The target is the Zona occludens toxin N-terminal domain-containing protein from a Planctomycetota bacterium.

Target sequence: MTERKIKLIFGKRGSGKSYLAAHLLDQYLRYMVFDTLHEYRSGVIFDDKFLLARFWRERYQAQFRLIYRPTKPENEIAYISEMVWLCGDICFLVEEIDNYCTSHRLADSNLSNIIQRGRHKHITLIGVTQRPFGIPRILTSQAKEIYIFRTNEPRDIDYLKSLLGTEIELYLEKLQQYEFLKWEDGSEKITIAKIESGHISERSANKG

Starting nanobody, numbered sequentially along its chain: EVQLVESGGGLVQAGGSLRLSCVASGITIDDNFMAWYRQPPGNERDWVATILLDQTFYADSVKGRFTVSRDNAKNTLYLQMNSLEPEDTATYYCWDLFDNIWGQGTLVTVSS

Computed backbone of the complex, before any changes:
């Protein structure tokens, strides 16, 4: 049984990435969102660390859906990650996760503990980025699910080919509006999917 | 400029006690988000204890034996360590999470 999952969502602003992310979050009664893009609204919203801390102190053992909108995200990811670590049994969504993935920044925040040891605390991490080429191997090697929206950026395509195989480019060409590619560890297959009527539906690119 | 200085480490027999101090300068530690981490020889840093507002949290391995507290008048964070075991041997670091500042560490050696 997998008690912890790392999920990655690659997509430009306006691609549908936040709609998919919100759909994934809805499966959890308990989550924290690091919302640098101000795209999440299903939860209690804070932008002040002391107000967040007082709310969190009262409720960290309960079910909550919490959205934090940082003003200095490079400095604030450390203590938000610590709150997630102290909670356990929680889903943590990090927008623009590539900004925190240098070796130095990982060492300076509890995010590295979540990536490497979060299973002991039953933490699910959802990392969202517009720049997949900025995601280091330490994060992708542990991902259980990867969701990929259309991109024309050659660096993104080259990165995805090195990560998931050369056929990814063909699958990207077959995407229709609001569709995404879905890869799951263990299946070794990439499918085309979209959200219909509140759940993910998949189709075979070969049937198209 | 924010600075954290740990002290109180040393050699102690198994079953003994030590109290570590972390003196802060350049900030007030009232209501601050602070933690103790430790790095055993040849290993990565491990979480020990955290204090936020009036709430404290402990790693399972130290619950009941260690107590984190702070003295606002002295601007000092403490870690009281009782019933010490050889596996508690490590360099202990104080961390100010809101400012993301680490101290330089103090070595604790627990002999059997």
């Amino acid at each position: 049984m997998t008690e912890r999952k790392i999920k990655l969502i690659f997509g430009k602003r306006g691609s549908g990435k936040s709609y998919l992310a919100a759909h994934l979050l809805d499966q959890y009664l308990r989550y924290m969102v690091f919302d640098t893009l101000h795209e999440y609204r299903s939860g209690v919203i804070f932008d002040d660390k002391f107000l967040l801390a007082r709310f969190w102190r009262e409720r960290y053992q309960a079910q909550f859906r919490l959205i934090y909108r940082p003003t200095k995200p490079e400095n604030e990811i450390a203590y938000i990650s610590e709150m997630v670590w102290l909670c356990g049994d929680i889903c943590f969504l990090v927008e623009e996760i590539d900004n925190y993935c240098t070796s130095h920044r990982l060492a300076d925040s509890n995010l590295s503990n979540i990536i490497q040891r979060g299973r002991h605390k039953h933490i699910t991490l959802i990392g969202v980025t517009q720049r997949p080429f900025g995601i280091p191997r330490i994060l992708t090697s542990q991902a259980k699910e990867i969701y990929i929206f259309r991109t024309n950026e050659p660096r993104d395509i080259d990165y995805l080919k090195s990560l998931l195989g050369t056929e990814i480019e063909l699958y990207l060409e077959k995407l229709q509006q609001y569709e995404f590619l879905k890869w799951e560890d263990g299946s070794e297959k990439i499918t085309i999917a979209k959200i219909e009527s509140g759940h993910i539906s998949e189709r075979s690119a070969n049937k198209g | 400029e924010v600075q954290l200085v740990e002290s109180g480490g040393g050699l102690v027999q198994a079953g003994g006690s030590l109290r570590l101090s972390c003196v802060a300068s350049g900030i007030t530690i009232d209501d601050n988000f602070m933690a103790w981490y430790r790095q055993p020889p040849g290993n990565e840093r491990d979480w020990v204890a955290t204090i936020l507002l009036d709430q404290t949290f402990y790693a399972d391995s130290v619950k009941g034996r260690f107590t984190v507290s702070r003295d606002n008048a002295k601007n000092t964070l403490y870690l009281q360590m009782n019933s010490l075991e050889p596996e508690d041997t490590a360099t202990y670091y104080c961390w100010d999470l809101f400012d993301n500042i680490w101290g330089q560490g103090t070595l604790v050696t627990v002999s059997s």

All structures and changes in binding described here are computed predictions, and none has been checked by measurement.

## Round 1: Three swaps

What does D31R + F33E + F57L do to the starting nanobody?

Prediction: The variant ranks worse, so the starting design remains the parent, the best design so far. In the binder's CDR1 loop, D31 forms a salt bridge with target R54, and F33 rests against target Y79, E82, M83 and L86. In CDR2, F57 meets target W56, Y60 and L86.

The variant has no reliable bound model, so its contacts are unknown. Both new charges could face like charges, and two aromatic rings are gone, but no single swap can be blamed.

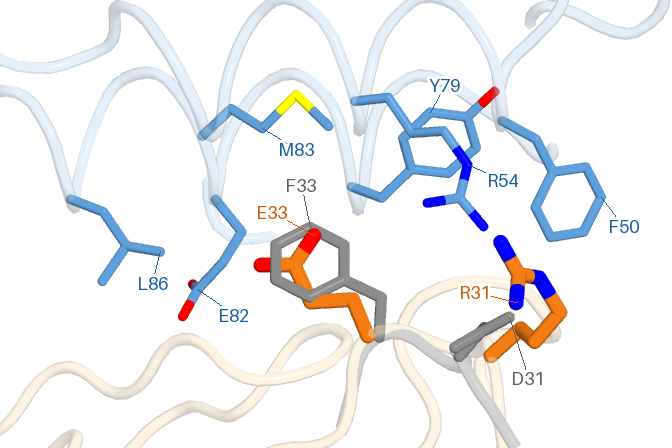
Binder F33E + D31R overlaid on the parent's pose near target R54, Y79, E82 and L86, with old side chains gray, new ones orange and target residues blue. Throughout, dashed lines are the polar contacts of just the one model drawn; the text follows the consensus of the predictions, so the two can differ.

## Round 2: Threonine in CDR1

How does the binder fare with D31T alone?

Prediction: The swap is predicted to stabilize the complex, and it enters the parent. The salt bridge to target R54 disappears, T31 makes no lasting contact, and binder Q55 loses its hydrogen bond to target Y60. These contacts do not explain the gain, though the salt bridge appears dispensable.

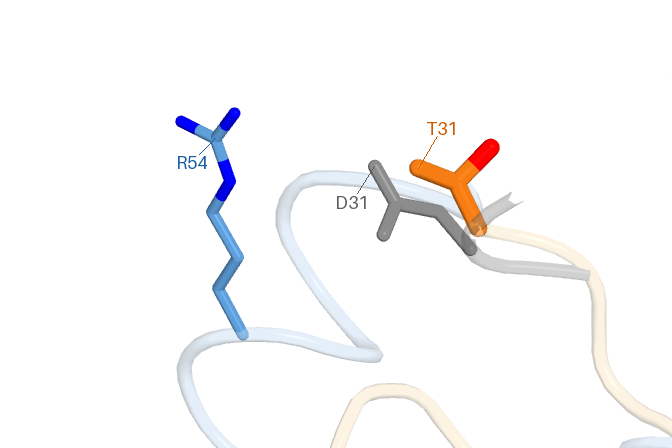
Binder D31T beside target R54.

## Round 3: Larger hydrophobic groups

What follows from A35I + L97F, in CDR1 and CDR3?

Prediction: The pair ranks far worse and is dropped. In the parent, A35 only grazes target E82, while L97 lies against target Y79 and E82. The variant cannot be placed with confidence. Both swaps add bulk, so crowding around target E82 is a plausible cause.

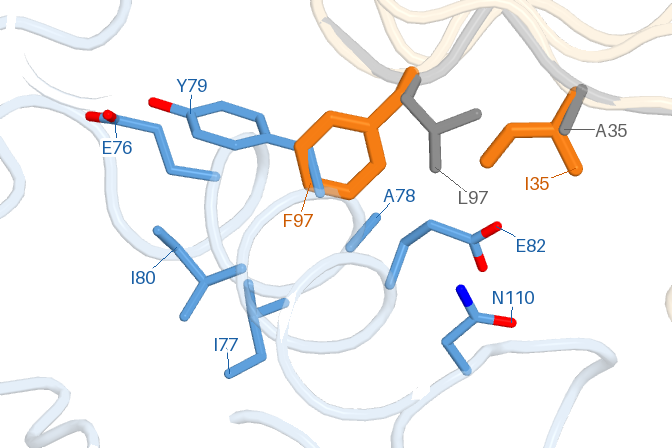
Binder A35I + L97F overlaid on the parent's pose near target A78, Y79, E82 and N110.

## Round 4: Branched side chains

Does D54V + L97I, in CDR2 and CDR3, help or hurt?

Prediction: It is predicted to be very harmful, and the parent stays. Binder D54 has a salt bridge to target R57, which valine cannot form. Isoleucine branches closer to the backbone than leucine and may fit less well against target Y79 and E82. No dependable pose emerges, and either swap could be responsible.

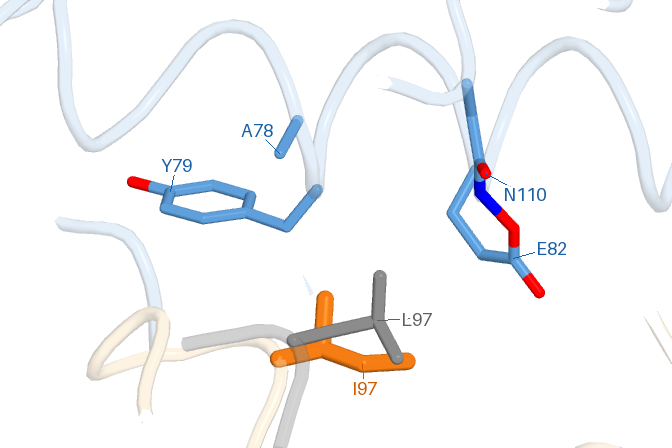
Binder L97I with target A78, Y79, E82 and N110.

## Round 5: Tyrosine and methionine

What happens with F33Y + F98M, in CDR1 and CDR3?

Prediction: This variant is far inferior by the score and is set aside. Binder F33 lies against target Y79, E82, M83 and L86, and binder F98 against target K49, F50 and Y79. The new contacts are uncertain. Tyrosine may bring a hydroxyl where there is no room, while methionine trades a flat ring for a flexible chain.

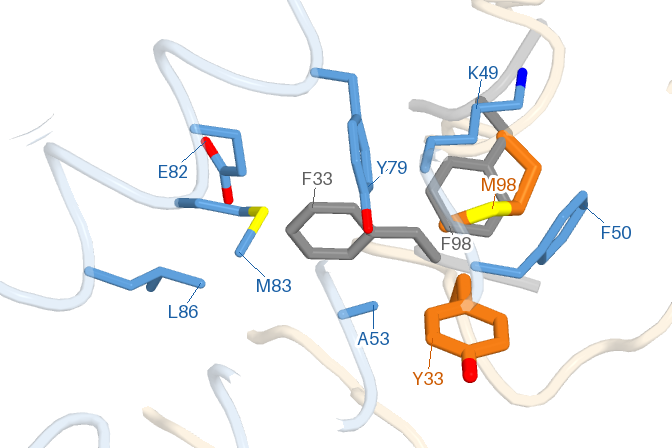
Binder F33Y + F98M among target K49, F50, Y79, E82, M83 and L86.

## Round 6: Serine and lysine

How does F33S + Q55K compare with the parent?

Prediction: The pair is predicted to destabilize the complex greatly and is not kept. Parent Q55, in CDR2, leans on target R57 and hydrogen-bonds to its backbone. With no trustworthy model of the variant, two explanations remain open: lysine may repel that arginine, and serine may leave a gap where the binder's F33 ring sits.

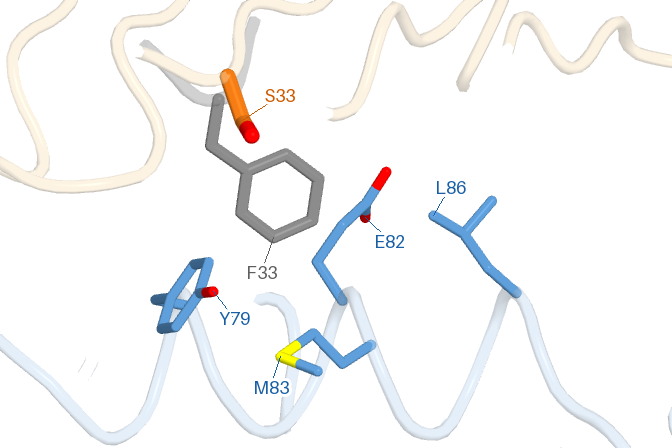
Binder F33S facing target Y79, E82, M83 and L86.

## Round 7: An acid in CDR2

What is the effect of L53E on its own?

Prediction: It ranks far worse, so leucine stays. Binder L53 lies along target R54 and R57, which might seem to invite a negative charge, yet the glutamate variant finds no convincing pose. Arginine also offers a hydrocarbon stem and a flat face, and nonpolar packing against these may matter more here than charge pairing.

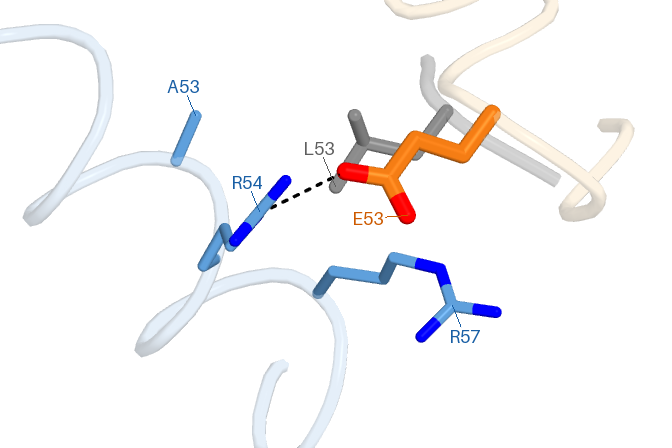
Binder L53E near target A53, R54 and R57.

## Round 8: Methionine and aspartate

Where does D54M + F98D leave the design?

Prediction: It ranks far below the parent, which is retained. Binder D54 pairs with target R57, and binder F98 covers target K49, F50 and Y79. The replacements cannot be located reliably. Methionine cannot keep the salt bridge, and aspartate probably pays to shed water beside aromatic rings, even with a lysine nearby.

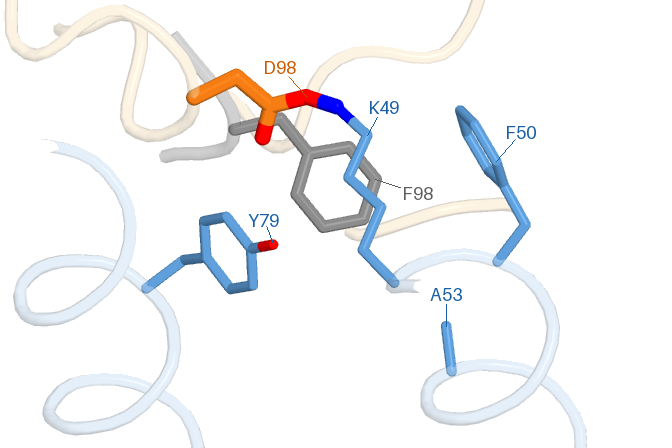
Binder F98D with target K49, F50, A53 and Y79.

## Round 9: One added hydroxyl

How does the complex respond to F57Y in CDR2?

Prediction: The swap is predicted to be strongly destabilizing and is discarded. Binder F57 nestles among target W56, Y60 and L86, a largely hydrophobic group. The tyrosine variant has no well-defined pose, but the only chemical difference is a hydroxyl, suggesting that the ring's tip lacks either space or a hydrogen-bond partner.

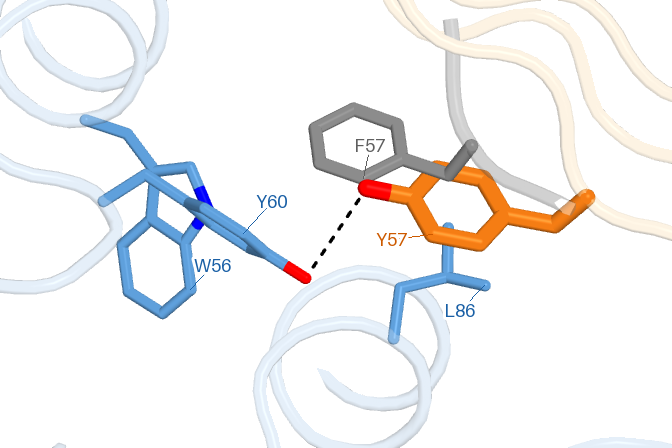
Binder F57Y among target W56, Y60 and L86.

## Round 10: Leucine in CDR3

What does F98L do by itself?

Prediction: By the score it is far inferior, and the parent is unchanged. The binder's phenylalanine touches target K49, F50 and Y79, whereas the leucine's contacts cannot be established. Since leucine is also nonpolar, hydrophobicity alone seems insufficient. This site probably needs the reach or flat surface of a ring.

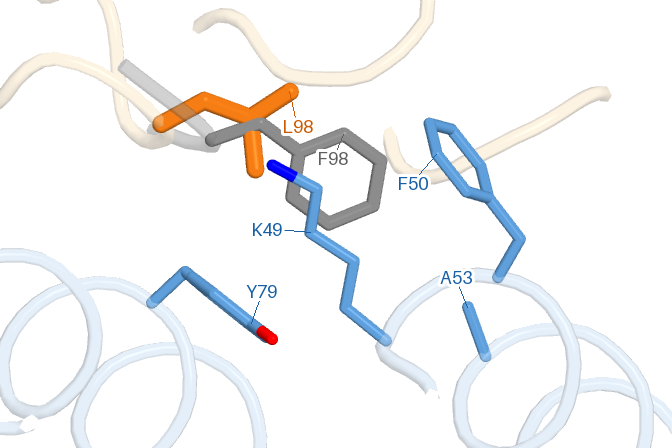
Binder F98L beside target K49, F50, A53 and Y79.

## Round 11: Different rings

How does the aromatic exchange F33W + F98Y fare?

Prediction: It is predicted to do great harm, and neither swap is carried forward. The parent's two phenylalanines both touch target Y79, and the variant yields no credible pose. Tryptophan may be too large at binder position 33, or the hydroxyl may be unwelcome at 98. The pair cannot separate these possibilities.

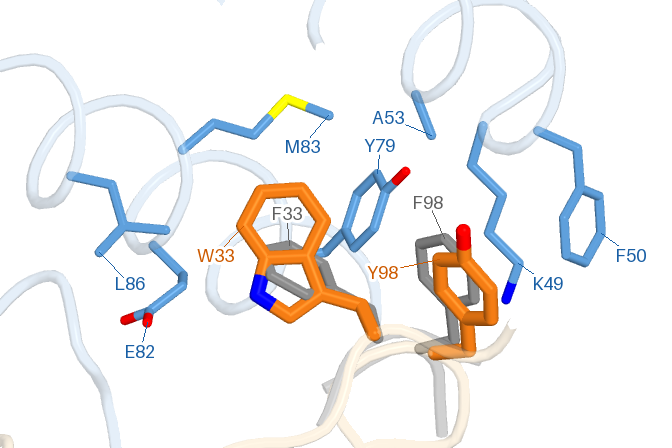
Binder F33W + F98Y with target K49, F50, Y79, E82, M83 and L86.

## Round 12: A swap in each loop

What comes of T28D + L53F + F98W?

Prediction: The trio ranks better and becomes the parent, retaining D31T. Binder position 28 has no stable target contact before or after. At 53, leucine touches target R54 and R57, while phenylalanine touches target A53 and R57.

Binder W98 keeps the contacts with target K49, F50 and Y79 and also reaches target A53 and M83. Fuller coverage of this mostly nonpolar patch is an appealing explanation, although this round does not isolate any of the swaps.

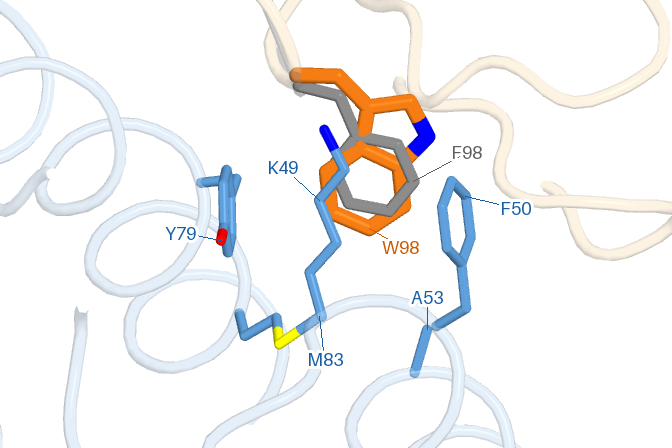
Binder F98W among target K49, F50, A53, Y79 and M83.

## Round 13: Asparagine in CDR2

Is the binder better or worse with T50N?

Prediction: It ranks much worse, and threonine remains. Binder T50 hydrogen-bonds to target E82 and fits against both that residue and target L86. Asparagine can also form hydrogen bonds, but the variant has no secure pose. Its longer reach and lack of a methyl group may spoil this combined polar and nonpolar fit.

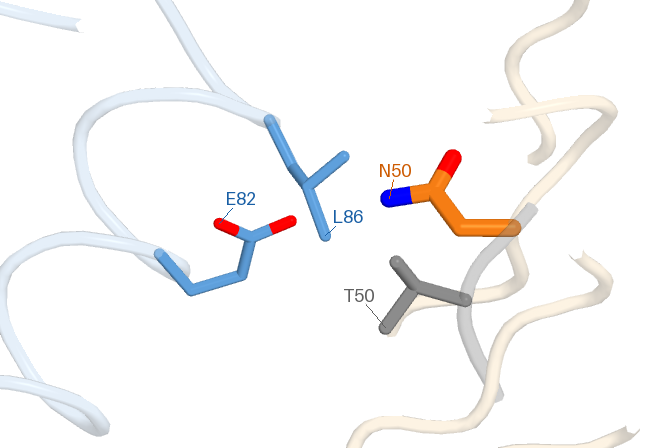
Binder T50N next to target E82 and L86.

## Round 14: Threonine in CDR3

What about N100T?

Prediction: This swap is predicted to destabilize the complex severely and is left behind. Binder N100 rests only against target A78, and the threonine variant cannot be positioned reliably. That modest contact does not explain so large an effect. An altered CDR3 shape is one possibility.

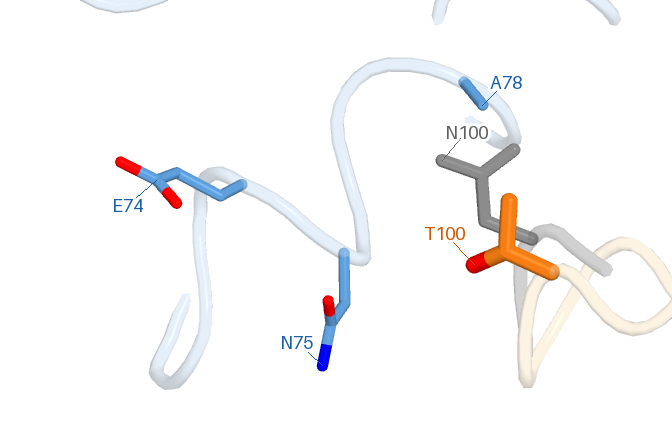
Binder N100T near target E74, N75 and A78.

## Round 15: A pair in CDR3

How does W98F + N100Q turn out?

Prediction: The pair is far inferior by the score, so the parent stands. The variant's contacts are unresolved. Phenylalanine may lose tryptophan's reach to target A53 and M83, and glutamine lengthens the side chain beside target A78. Earlier parents have a defined pose with F98, so the smaller ring may not be the whole explanation.

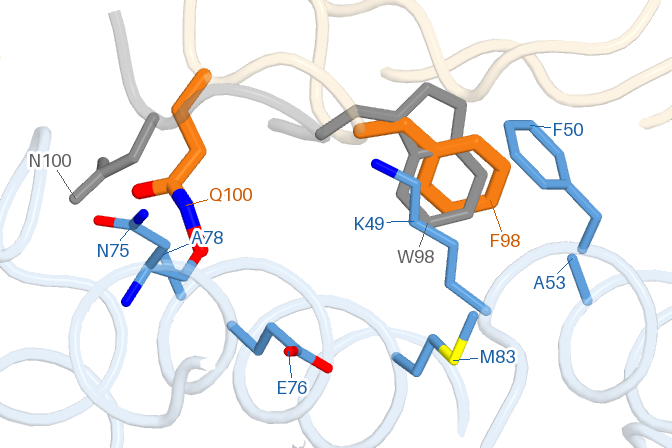
Binder W98F + N100Q with target K49, F50, A53, A78 and M83.

## Round 16: Serine in CDR1

What does F33S do without an accompanying swap?

Prediction: It is predicted to be highly harmful and is rejected. Binder F33 spans target Y79, E82, M83 and L86, and with serine no clear binding arrangement remains. This isolates the importance of the large side chain and suggests that F33S could have sufficed for the loss in round 6.

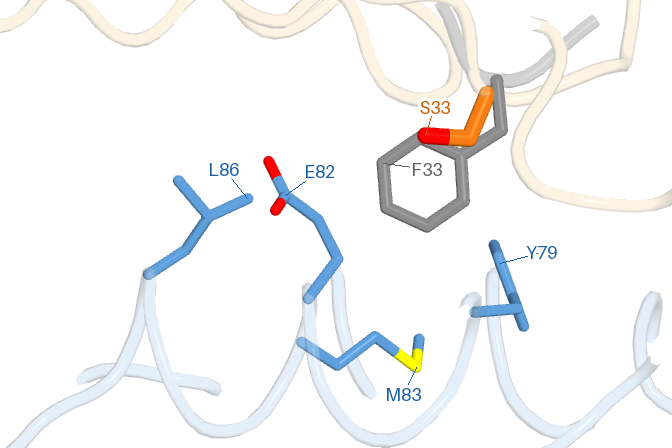
Binder F33S beside target Y79, E82, M83 and L86.

## Round 17: Two amides

What results from F33N + F53Q?

Prediction: The variant ranks far worse and goes no further. In the parent, F33 covers the patch around target M83 and L86, while binder F53 meets target A53 and R57. The amides have no dependable modelled contacts. Lost nonpolar packing would fit both this result and the single swaps F33S and L53E.

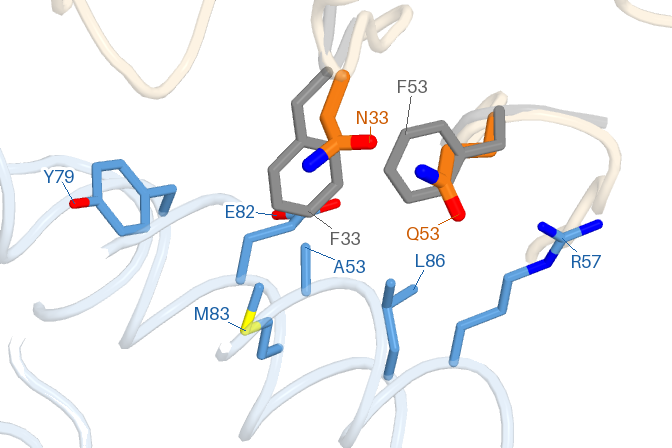
Binder F33N + F53Q overlaid on the parent's pose near target A53, R57, Y79, M83 and L86.

## Round 18: Glutamate and leucine

How does T31E + Q55L compare with the parent?

Prediction: It is far superior by the score, and both swaps are kept. Binder T31 only brushes target F50, and E31 has no persistent contact. Binder L55 gives up glutamine's hydrogen bond to the backbone of target R57, but still lies against that residue and now meets target Y60.

Leucine may suit this surface because it is easier to bury than an amide. Glutamate could also contribute through longer-range attraction to the target's arginines, so the credit cannot be assigned to either alone.

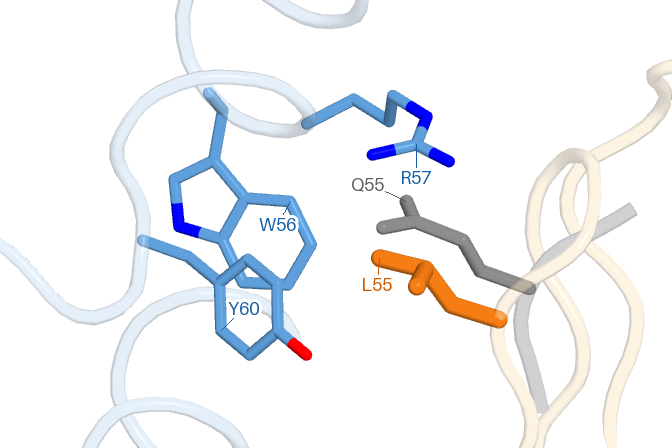
Binder Q55L with target W56, R57 and Y60.

## What this target wants

The best design overall carries T28D + D31E + L53F + Q55L + F98W relative to the start. It ranks far better than the starting nanobody, and its interface is predicted with confidence.

Final sequence: EVQLVESGGGLVQAGGSLRLSCVASGIDIDENFMAWYRQPPGNERDWVATILFDLTFYADSVKGRFTVSRDNAKNTLYLQMNSLEPEDTATYYCWDLWDNIWGQGTLVTVSS

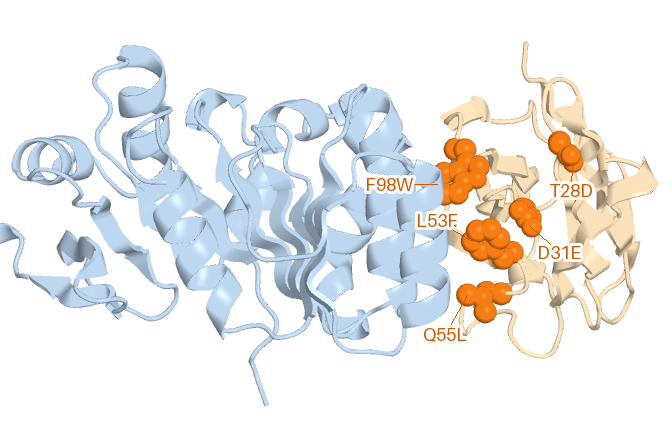
The whole final complex, with the target pale blue, the binder pale orange and side chains that differ from the start as orange spheres.

The predictions favor a broad, closely fitted hydrophobic surface laid across the target's helices. Binder F33 covers target Y79, E82, M83 and L86, and binder F57 sits among target W56, Y60 and L86. Binder position 98 favors a large aromatic, with tryptophan in the best design, and position 53 a nonpolar group such as leucine or phenylalanine. The binder's W47, L52, L55, W95 and L97 extend this surface.

The favored designs also keep specific polar links. Binder T50 hydrogen-bonds to target E82, framework Y37 to target E82 and N110, and binder D54 forms a salt bridge with target R57. Binder Y37 is never varied and D54 changes only in combination, so their individual value is less certain. Binder position 31 needs no salt bridge.

The predictions argue against small or polar residues at binder position 33, an acid at 53, and leucine in place of the ring at 98. They also disfavor the seemingly mild F57Y, T50N and N100T. Overall, they favor extending nonpolar contact while preserving the binder's F33, T50, F57 and N100.